Target: YkuD domain-containing protein, with the sequence MNKELFNKASKADFSKILINKGYAYFTKGKYNLNIIGIRNSGNNVTNKFDDVIVLEYIDMYGIKSRNIFAATTDPGITSMTKPVSYKGCAILVPGQYRSAWKLGYHKGKYEAIVQYKPVKVYRDNNKDAVYDFNPKTIEEGTFGINIHKAGKHSTQVDNWSAGCQVLANKEDFDTLMKLAHRQISQGYGKLFTYTLINEEDL

Starting nanobody (VHH), numbered sequentially along the chain: QLQLVESGGGLVQAGGSLRLSCTASGSNYDMGWFRQGPGKEREFVAYISWSDGTTYYADSVKGRFTISRDNAKNTLYLQMNSLKSEDTAVYYCAARILVNGNNKFVWGKGTRVTVSS

Backbone model:
């Protein structure tokens, strides 16, 4: 767990941060979710859940509420060193992906927030334990980049993420899925916007 | 554990004022006030965000109640003006904490406010 990043995220004003970057920040109604991934500043593969996913929305009382979940926004060491694609590992490019995810099934096994529209990725083809964020490698497409959970006893990313946004804890993931269903039941749509920013943006 | 201690409740005539206080054993929490009237469910009254000081009020108290906080003293206040008989309730201080990334409320024991006609 990255305690420094958690502390920064707990104090951040995400409406200002997103608006200053030219992104939408959703304020209308209850449970209209802002799902914000924050990538830590390191370029080395730590094989740990050193990032966060922030979930921010207006709750049943009309009050802004924030959850902060331990996560990874980057591939694990196995995926980085032995990628399934000859183009290298897909690493989600920071940006706002409006309505690009939906409810679906991760690998057909459990309900998750699965990629619905094309997204941009870097392709890291150096096959080492160092992330390569080269803008010239950016590719847009559908890569199966899902928001899902790690295995039951995993404290390490390993191959749980081949580019996916992965929550470290099952309880946190269950909370995310509950709130995703509540967005739908409150009438704010069956599609989810995911915004990925860097720690430096906090 | 975070502990919340309310004070300032009492008997007051309609139209009068009271100020409730809540001392917290720690800091850096979103905090608020809830109340439970006779035979009613606990309901939201007012809330203040730690990060930017934004305040929120139930419609029934807007313009009459003011929430504020003294961060140096870890003390939350509720200034209640123009009190009505409908404001009679036990008032609870609340703090929002994160437990394993999930929001939960910690509650005080409450302080009774009785508004007489």

All structures and effects on binding below are a prediction model's presumably reasonable guesses, and none was measured.

## Step 1: G101W

G101W, in the binder's CDR3 loop, ranked lower than the starting design. It replaced a flexible glycine with a large aromatic side chain. Neither design had a reliably modelled position on the target, so contacts could not explain the drop, and the edit was discarded.

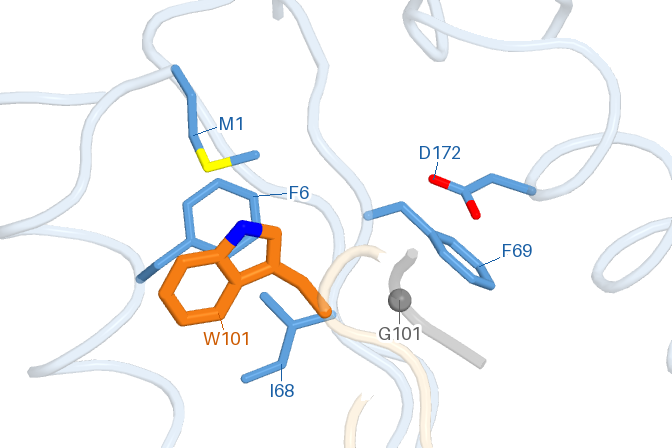
Binder edit G101W, with the old residue in gray, the new side chain in orange and target residues, including F6, I68 and F69, in blue. The close-ups each come from a single predicted structure, whose polar contacts are dashed; the text counts only contacts that most of the models share.

## Step 2: N103D

Predicted affinity was lower with N103D than for the starting design. Aspartate kept roughly the shape of this CDR3 asparagine but exchanged a hydrogen-bond donor for a negative charge. The binding mode remained uncertain, and the edit was not kept.

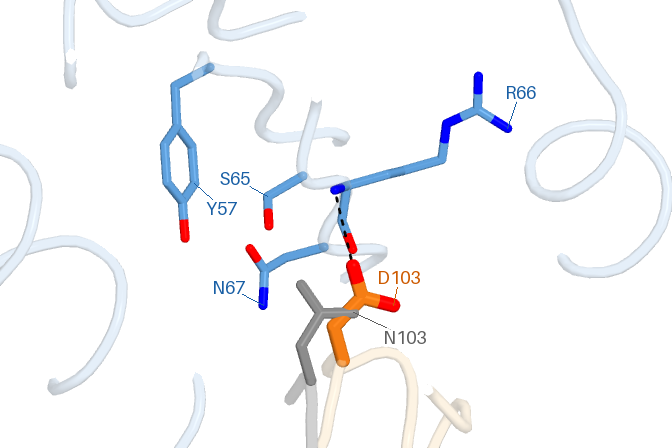
Binder edit N103D, shown with target S65, R66 and N67.

## Step 3: Y47F and R96L

Together, Y47F and R96L ranked below the start and were dropped. The binder lost a hydroxyl at the edge of CDR2 and a positive charge at the base of CDR3. With no dependable model of the complex, neither loss could be singled out as the cause.

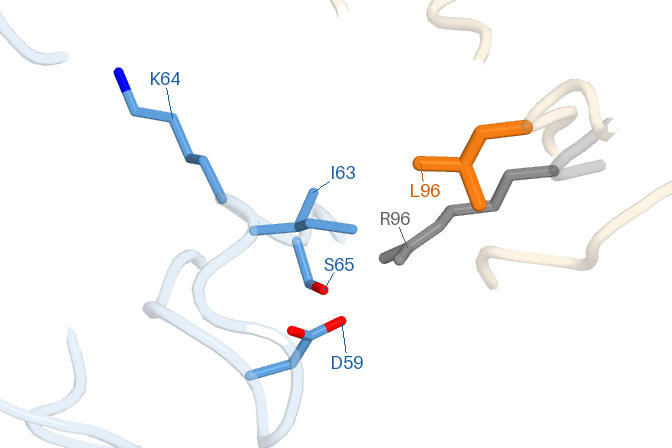
Binder edit R96L, shown with target D59, I63, K64 and S65.

## Step 4: L98G

L98G was predicted to destabilize the complex relative to the start. Replacing leucine with glycine may have made the binder's CDR3 floppier, though there were no trustworthy contacts to support an explanation. Leucine stayed.

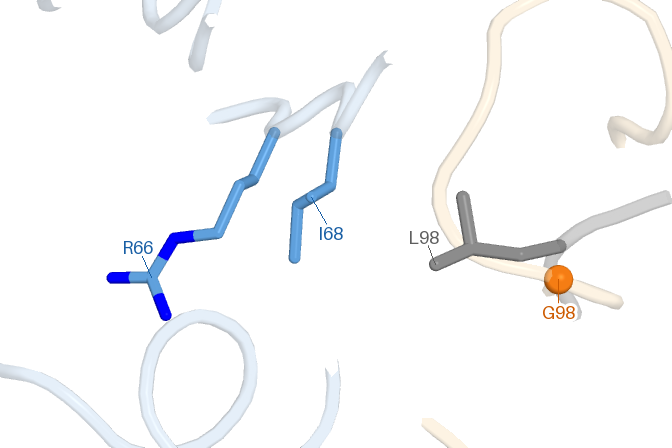
Binder edit L98G, shown with target R66 and I68.

## Step 5: R96D

The binder edit R96D lowered predicted affinity and was set aside. It reversed the charge at the base of CDR3, but the nanobody's placement was too uncertain, before and after, to say what either charge faced.

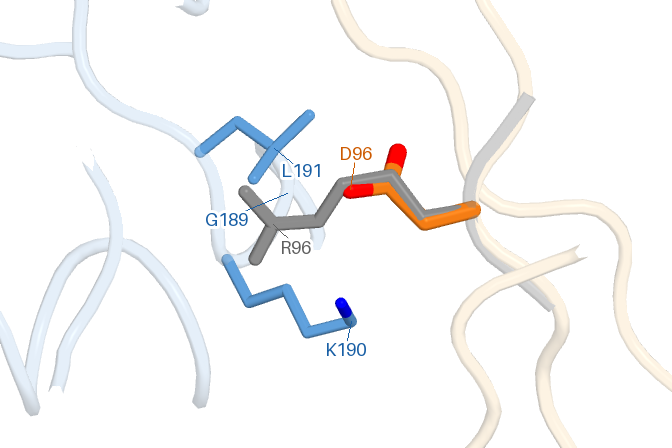
Binder edit R96D, with the old binder laid onto the new pose and target G189, K190 and L191 drawn.

## Step 6: Y47R and Y56N

The pair Y47R and Y56N ranked lower, leaving the start as the best design so far. Two aromatic residues flanking the binder's CDR2 became a charged one and a small polar one. Again no clear binding mode emerged to explain the result.

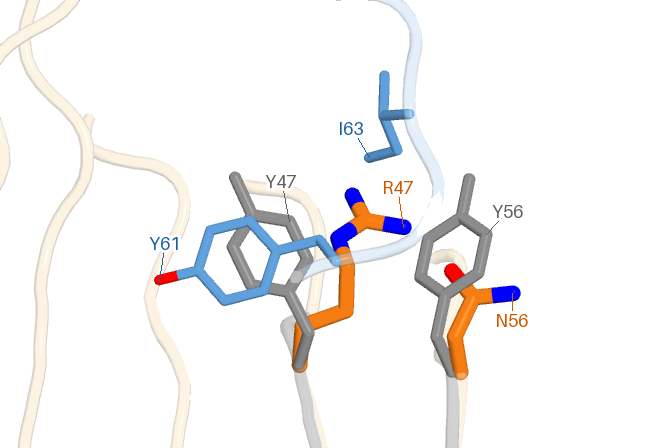
Binder edits Y47R and Y56N, with the old binder laid onto the new pose and target Y61 and I63 drawn.

## Step 7: G101W and F105Y

G101W combined with F105Y ranked higher than the start, and both CDR3 edits were carried forward. The nanobody now settled into a defined position. Its W101 lay against target F6 and S10, both helical, and I68, on a strand, and formed a backbone-to-backbone hydrogen bond with I68. Binder Y105 rested against target D59 and Y61 and hydrogen-bonded to D59.

G101W alone had ranked lower in step 1, and that variant differed from this one only by the hydroxyl of Y105. A tyrosine hydroxyl is a good donor for an aspartate, so it plausibly anchored the loop in a position where the tryptophan became useful.

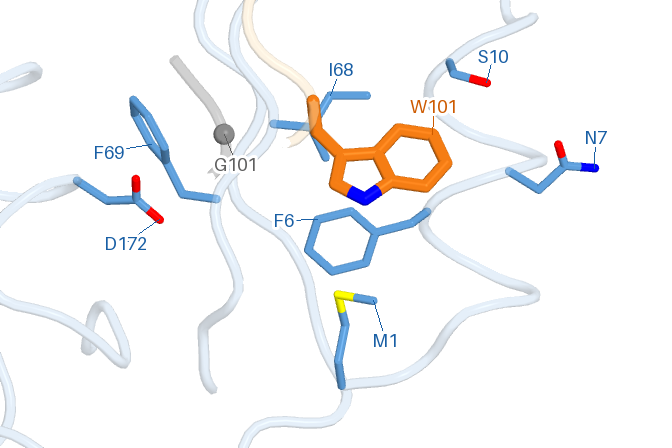
Binder edit G101W, shown with target residues including F6, N7, S10 and I68.

## Step 8: N103Q

Predicted affinity was far higher with N103Q, which joined the best design so far. Binder N103 had made a hydrogen bond to the backbone of target R66. Q103 kept that bond, packed against R66 and added a hydrogen bond between the two backbones. Glutamine carries the same amide on a side chain one carbon longer, and the extra reach probably let CDR3 line up better along the target strand.

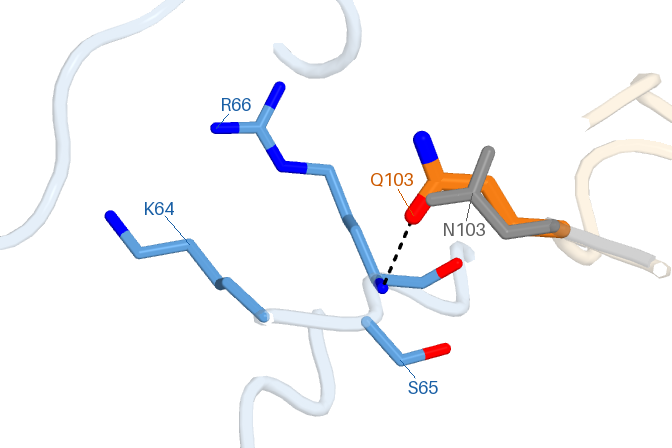
Binder edit N103Q, shown with target K64, S65 and R66.

## Step 9: W101R and Q103Y

W101R with Q103Y ranked far lower than the step 8 design and was rejected. Binder W101 had covered target F6, N7, S10 and I68, while Q103 had held the backbone of target R66. After the edits, the binder could no longer be placed with confidence. A charge on a largely hydrophobic patch and the loss of the glutamine amide were both plausible causes, which this step could not separate.

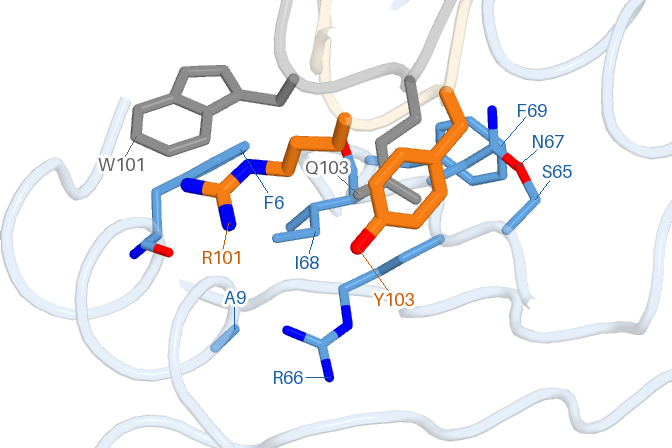
Binder edits W101R and Q103Y, with the variant laid onto the earlier design's pose beside target residues including F6, R66 and I68.

## Step 10: W101M

W101M was predicted to destabilize the complex greatly, so tryptophan stayed. Methionine still touched target F6 but lost the contacts with N7, S10 and I68, including the backbone hydrogen bond. The neighbouring binder residue, N102, also stopped packing against target N67. Hydrophobicity alone was apparently not enough here, and the broad, rigid indole seemed to bridge helix and strand in a way that a slender chain could not.

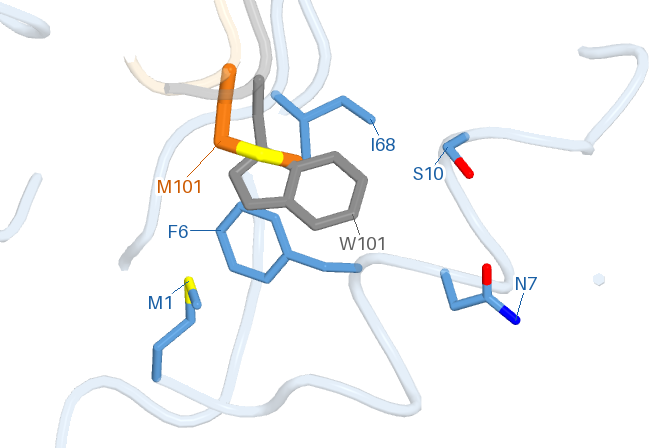
Binder edit W101M, shown with target M1, F6, N7, S10 and I68.

## Step 11: Y105F

The reversion Y105F ranked far below the best design so far and was not kept. Binder Y105 had contacted target D59 and Y61 and hydrogen-bonded to D59. Removing only its hydroxyl left the whole binding mode uncertain, which supported the idea that this bond served as an anchor.

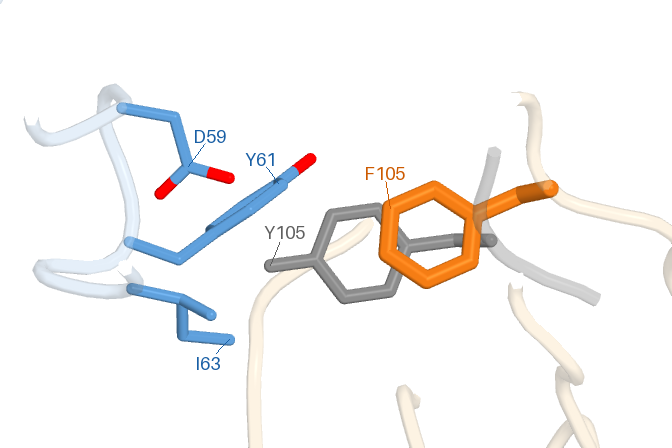
Binder edit Y105F, shown with target D59, Y61 and I63.

## Step 12: I97V and L98M

I97V and L98M together raised predicted affinity, and both were kept. Neither CDR3 position made a consistent contact with the target before or after, so the contacts did not explain the gain. An effect on loop shape was possible, but neither edit could be credited alone.

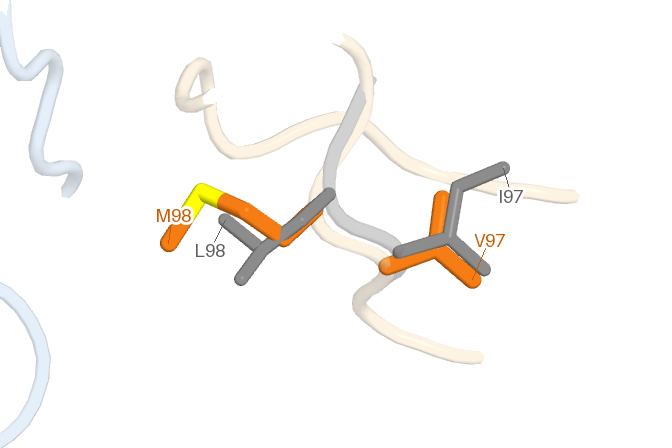
Binder edits I97V and L98M, with no target residue close enough to be drawn.

## Step 13: R96I

R96I was predicted to stabilize the complex relative to the step 12 design and was carried forward. Binder R96 had hydrogen-bonded to the backbone of target K64, whereas I96 packed against target I63, a natural partner for a branched hydrophobic side chain.

Nearby contacts shifted too. Binder Q103 took over hydrogen bonding to the K64 backbone and moved its packing from target R66 to S65. Binder N102 exchanged a hydrogen bond with target N67 for one with D172. The gain may have come from both the new packing and this rearrangement. The similar R96L had ranked lower in step 3, but it came with Y47F, in a binder that had no settled position.

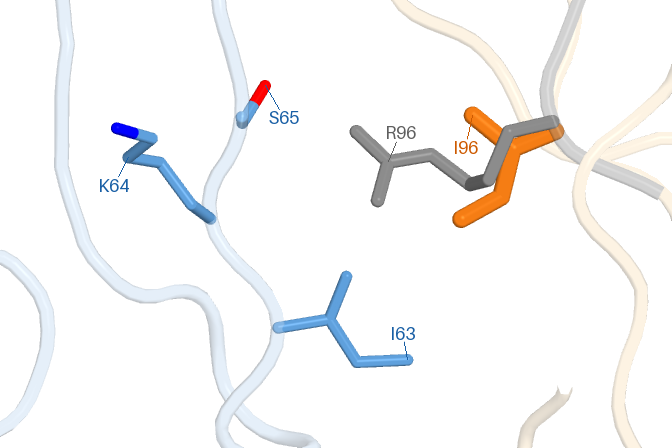
Binder edit R96I, shown with target I63, K64 and S65.

## Step 14: Y47R and Y105R

With Y47R and Y105R, predicted affinity was far lower, and both tyrosines were retained. Binder Y47 had leaned on target I63, and Y105 had contacted target D59, Y61 and I63. The double arginine variant had no reliable placement. Although arginine can pair with aspartate, these charged chains probably suited the surface of Y61 and I63 poorly. Each edit's share of the loss was unknown.

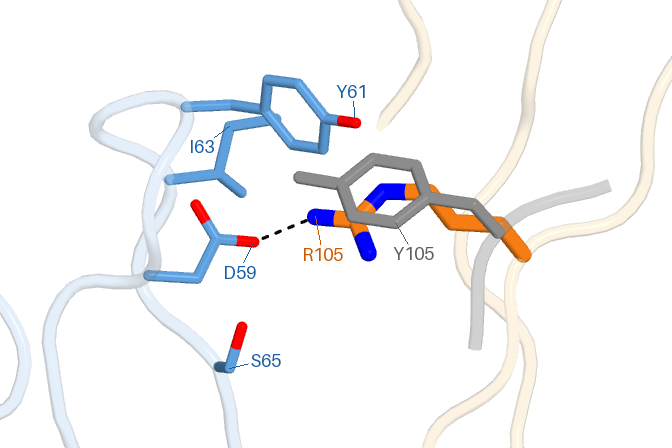
Binder edit Y105R, shown with target D59, Y61, I63 and S65.

## Step 15: W101G and N102F

The combination of W101G and N102F ranked far lower and was discarded. Binder G101 preserved the backbone hydrogen bond with target I68 but none of the tryptophan's packing. Binder F102 still touched target N67 and now packed against F69, D172 and T175, at the cost of the hydrogen bond to D172. Binder Y105 also lost its packing against target D59.

An aromatic ring one position along thus failed to make up for these losses. Step 10 suggested that removing tryptophan was costly, but N102F was not tested alone.

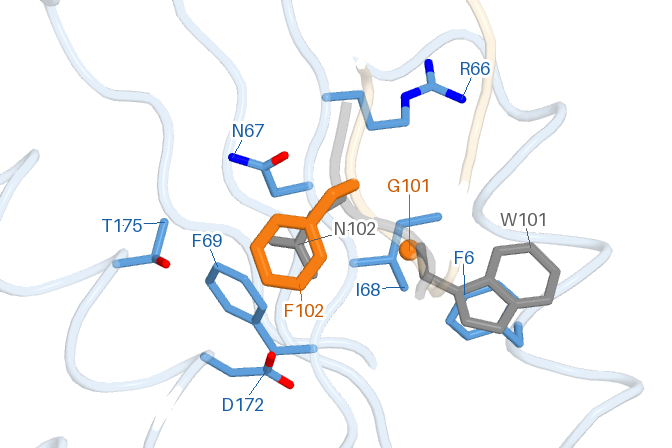
Binder edits W101G and N102F, shown with target residues including F6, N67, I68, F69 and D172.

## Step 16: Y105F

Y105F, this time made in the step 13 design, was predicted to destabilize the complex greatly and was dropped. Binder F105 stayed against target Y61 and I63 but lost both the hydrogen bond and the packing with D59. Binder F44 also lost contact with target Y61 and I63, as did binder Y47 with I63. The hydroxyl therefore seemed to help seat the nanobody's framework as well as CDR3.

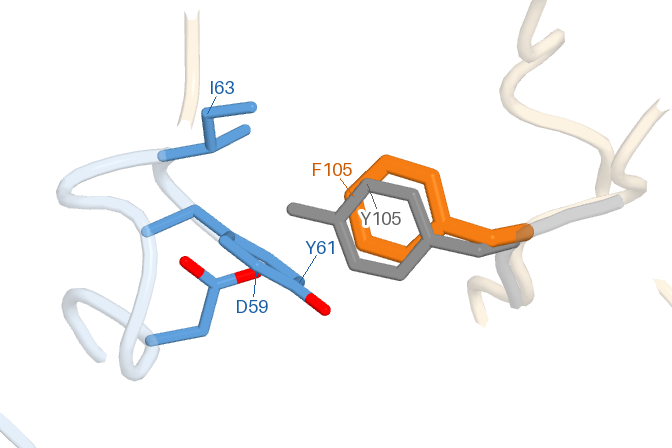
Binder edit Y105F, with target D59, Y61 and I63 drawn alongside.

## The final design and what the target favored

The best design overall came from step 13 and ranked far higher than the start. It carried R96I, I97V, L98M, G101W, N103Q and F105Y, and its interface was predicted with confidence.

Final sequence: QLQLVESGGGLVQAGGSLRLSCTASGSNYDMGWFRQGPGKEREFVAYISWSDGTTYYADSVKGRFTISRDNAKNTLYLQMNSLKSEDTAVYYCAAIVMVNWNQKYVWGKGTRVTVSS

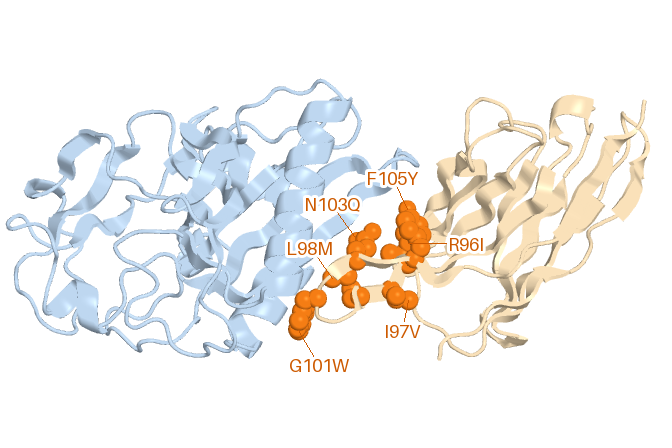
The whole final complex, with the target in pale blue, the binder in pale orange and side chains that differ from the start as orange spheres.

The predictions favored a CDR3 lying along the target strand from K64 to I68, held at both ends by aromatic residues. At one end, binder position 101 did best with tryptophan, spanning target F6, N7, S10 and I68. At the other, position 105 called for tyrosine, with its ring against target Y61 and I63 and its hydroxyl available to D59. Between them, glutamine was preferred at 103, where it hydrogen-bonded to the target backbone, while binder N102 reached target N67 and D172.

Around target Y61 and I63, the favored binder surface was mostly aromatic or hydrophobic. It comprised I96 together with the unchanged F34, F44, Y47 and W107, with R42 also touching Y61. Binder V97 and M98 were favored as a pair, without lasting target contacts.

The predictions argued against removing the Y105 hydroxyl or replacing W101 with a slimmer side chain. They also disfavored the variants that put arginine at binder positions 47, 101 or 105, though each of those edits was tested only alongside another.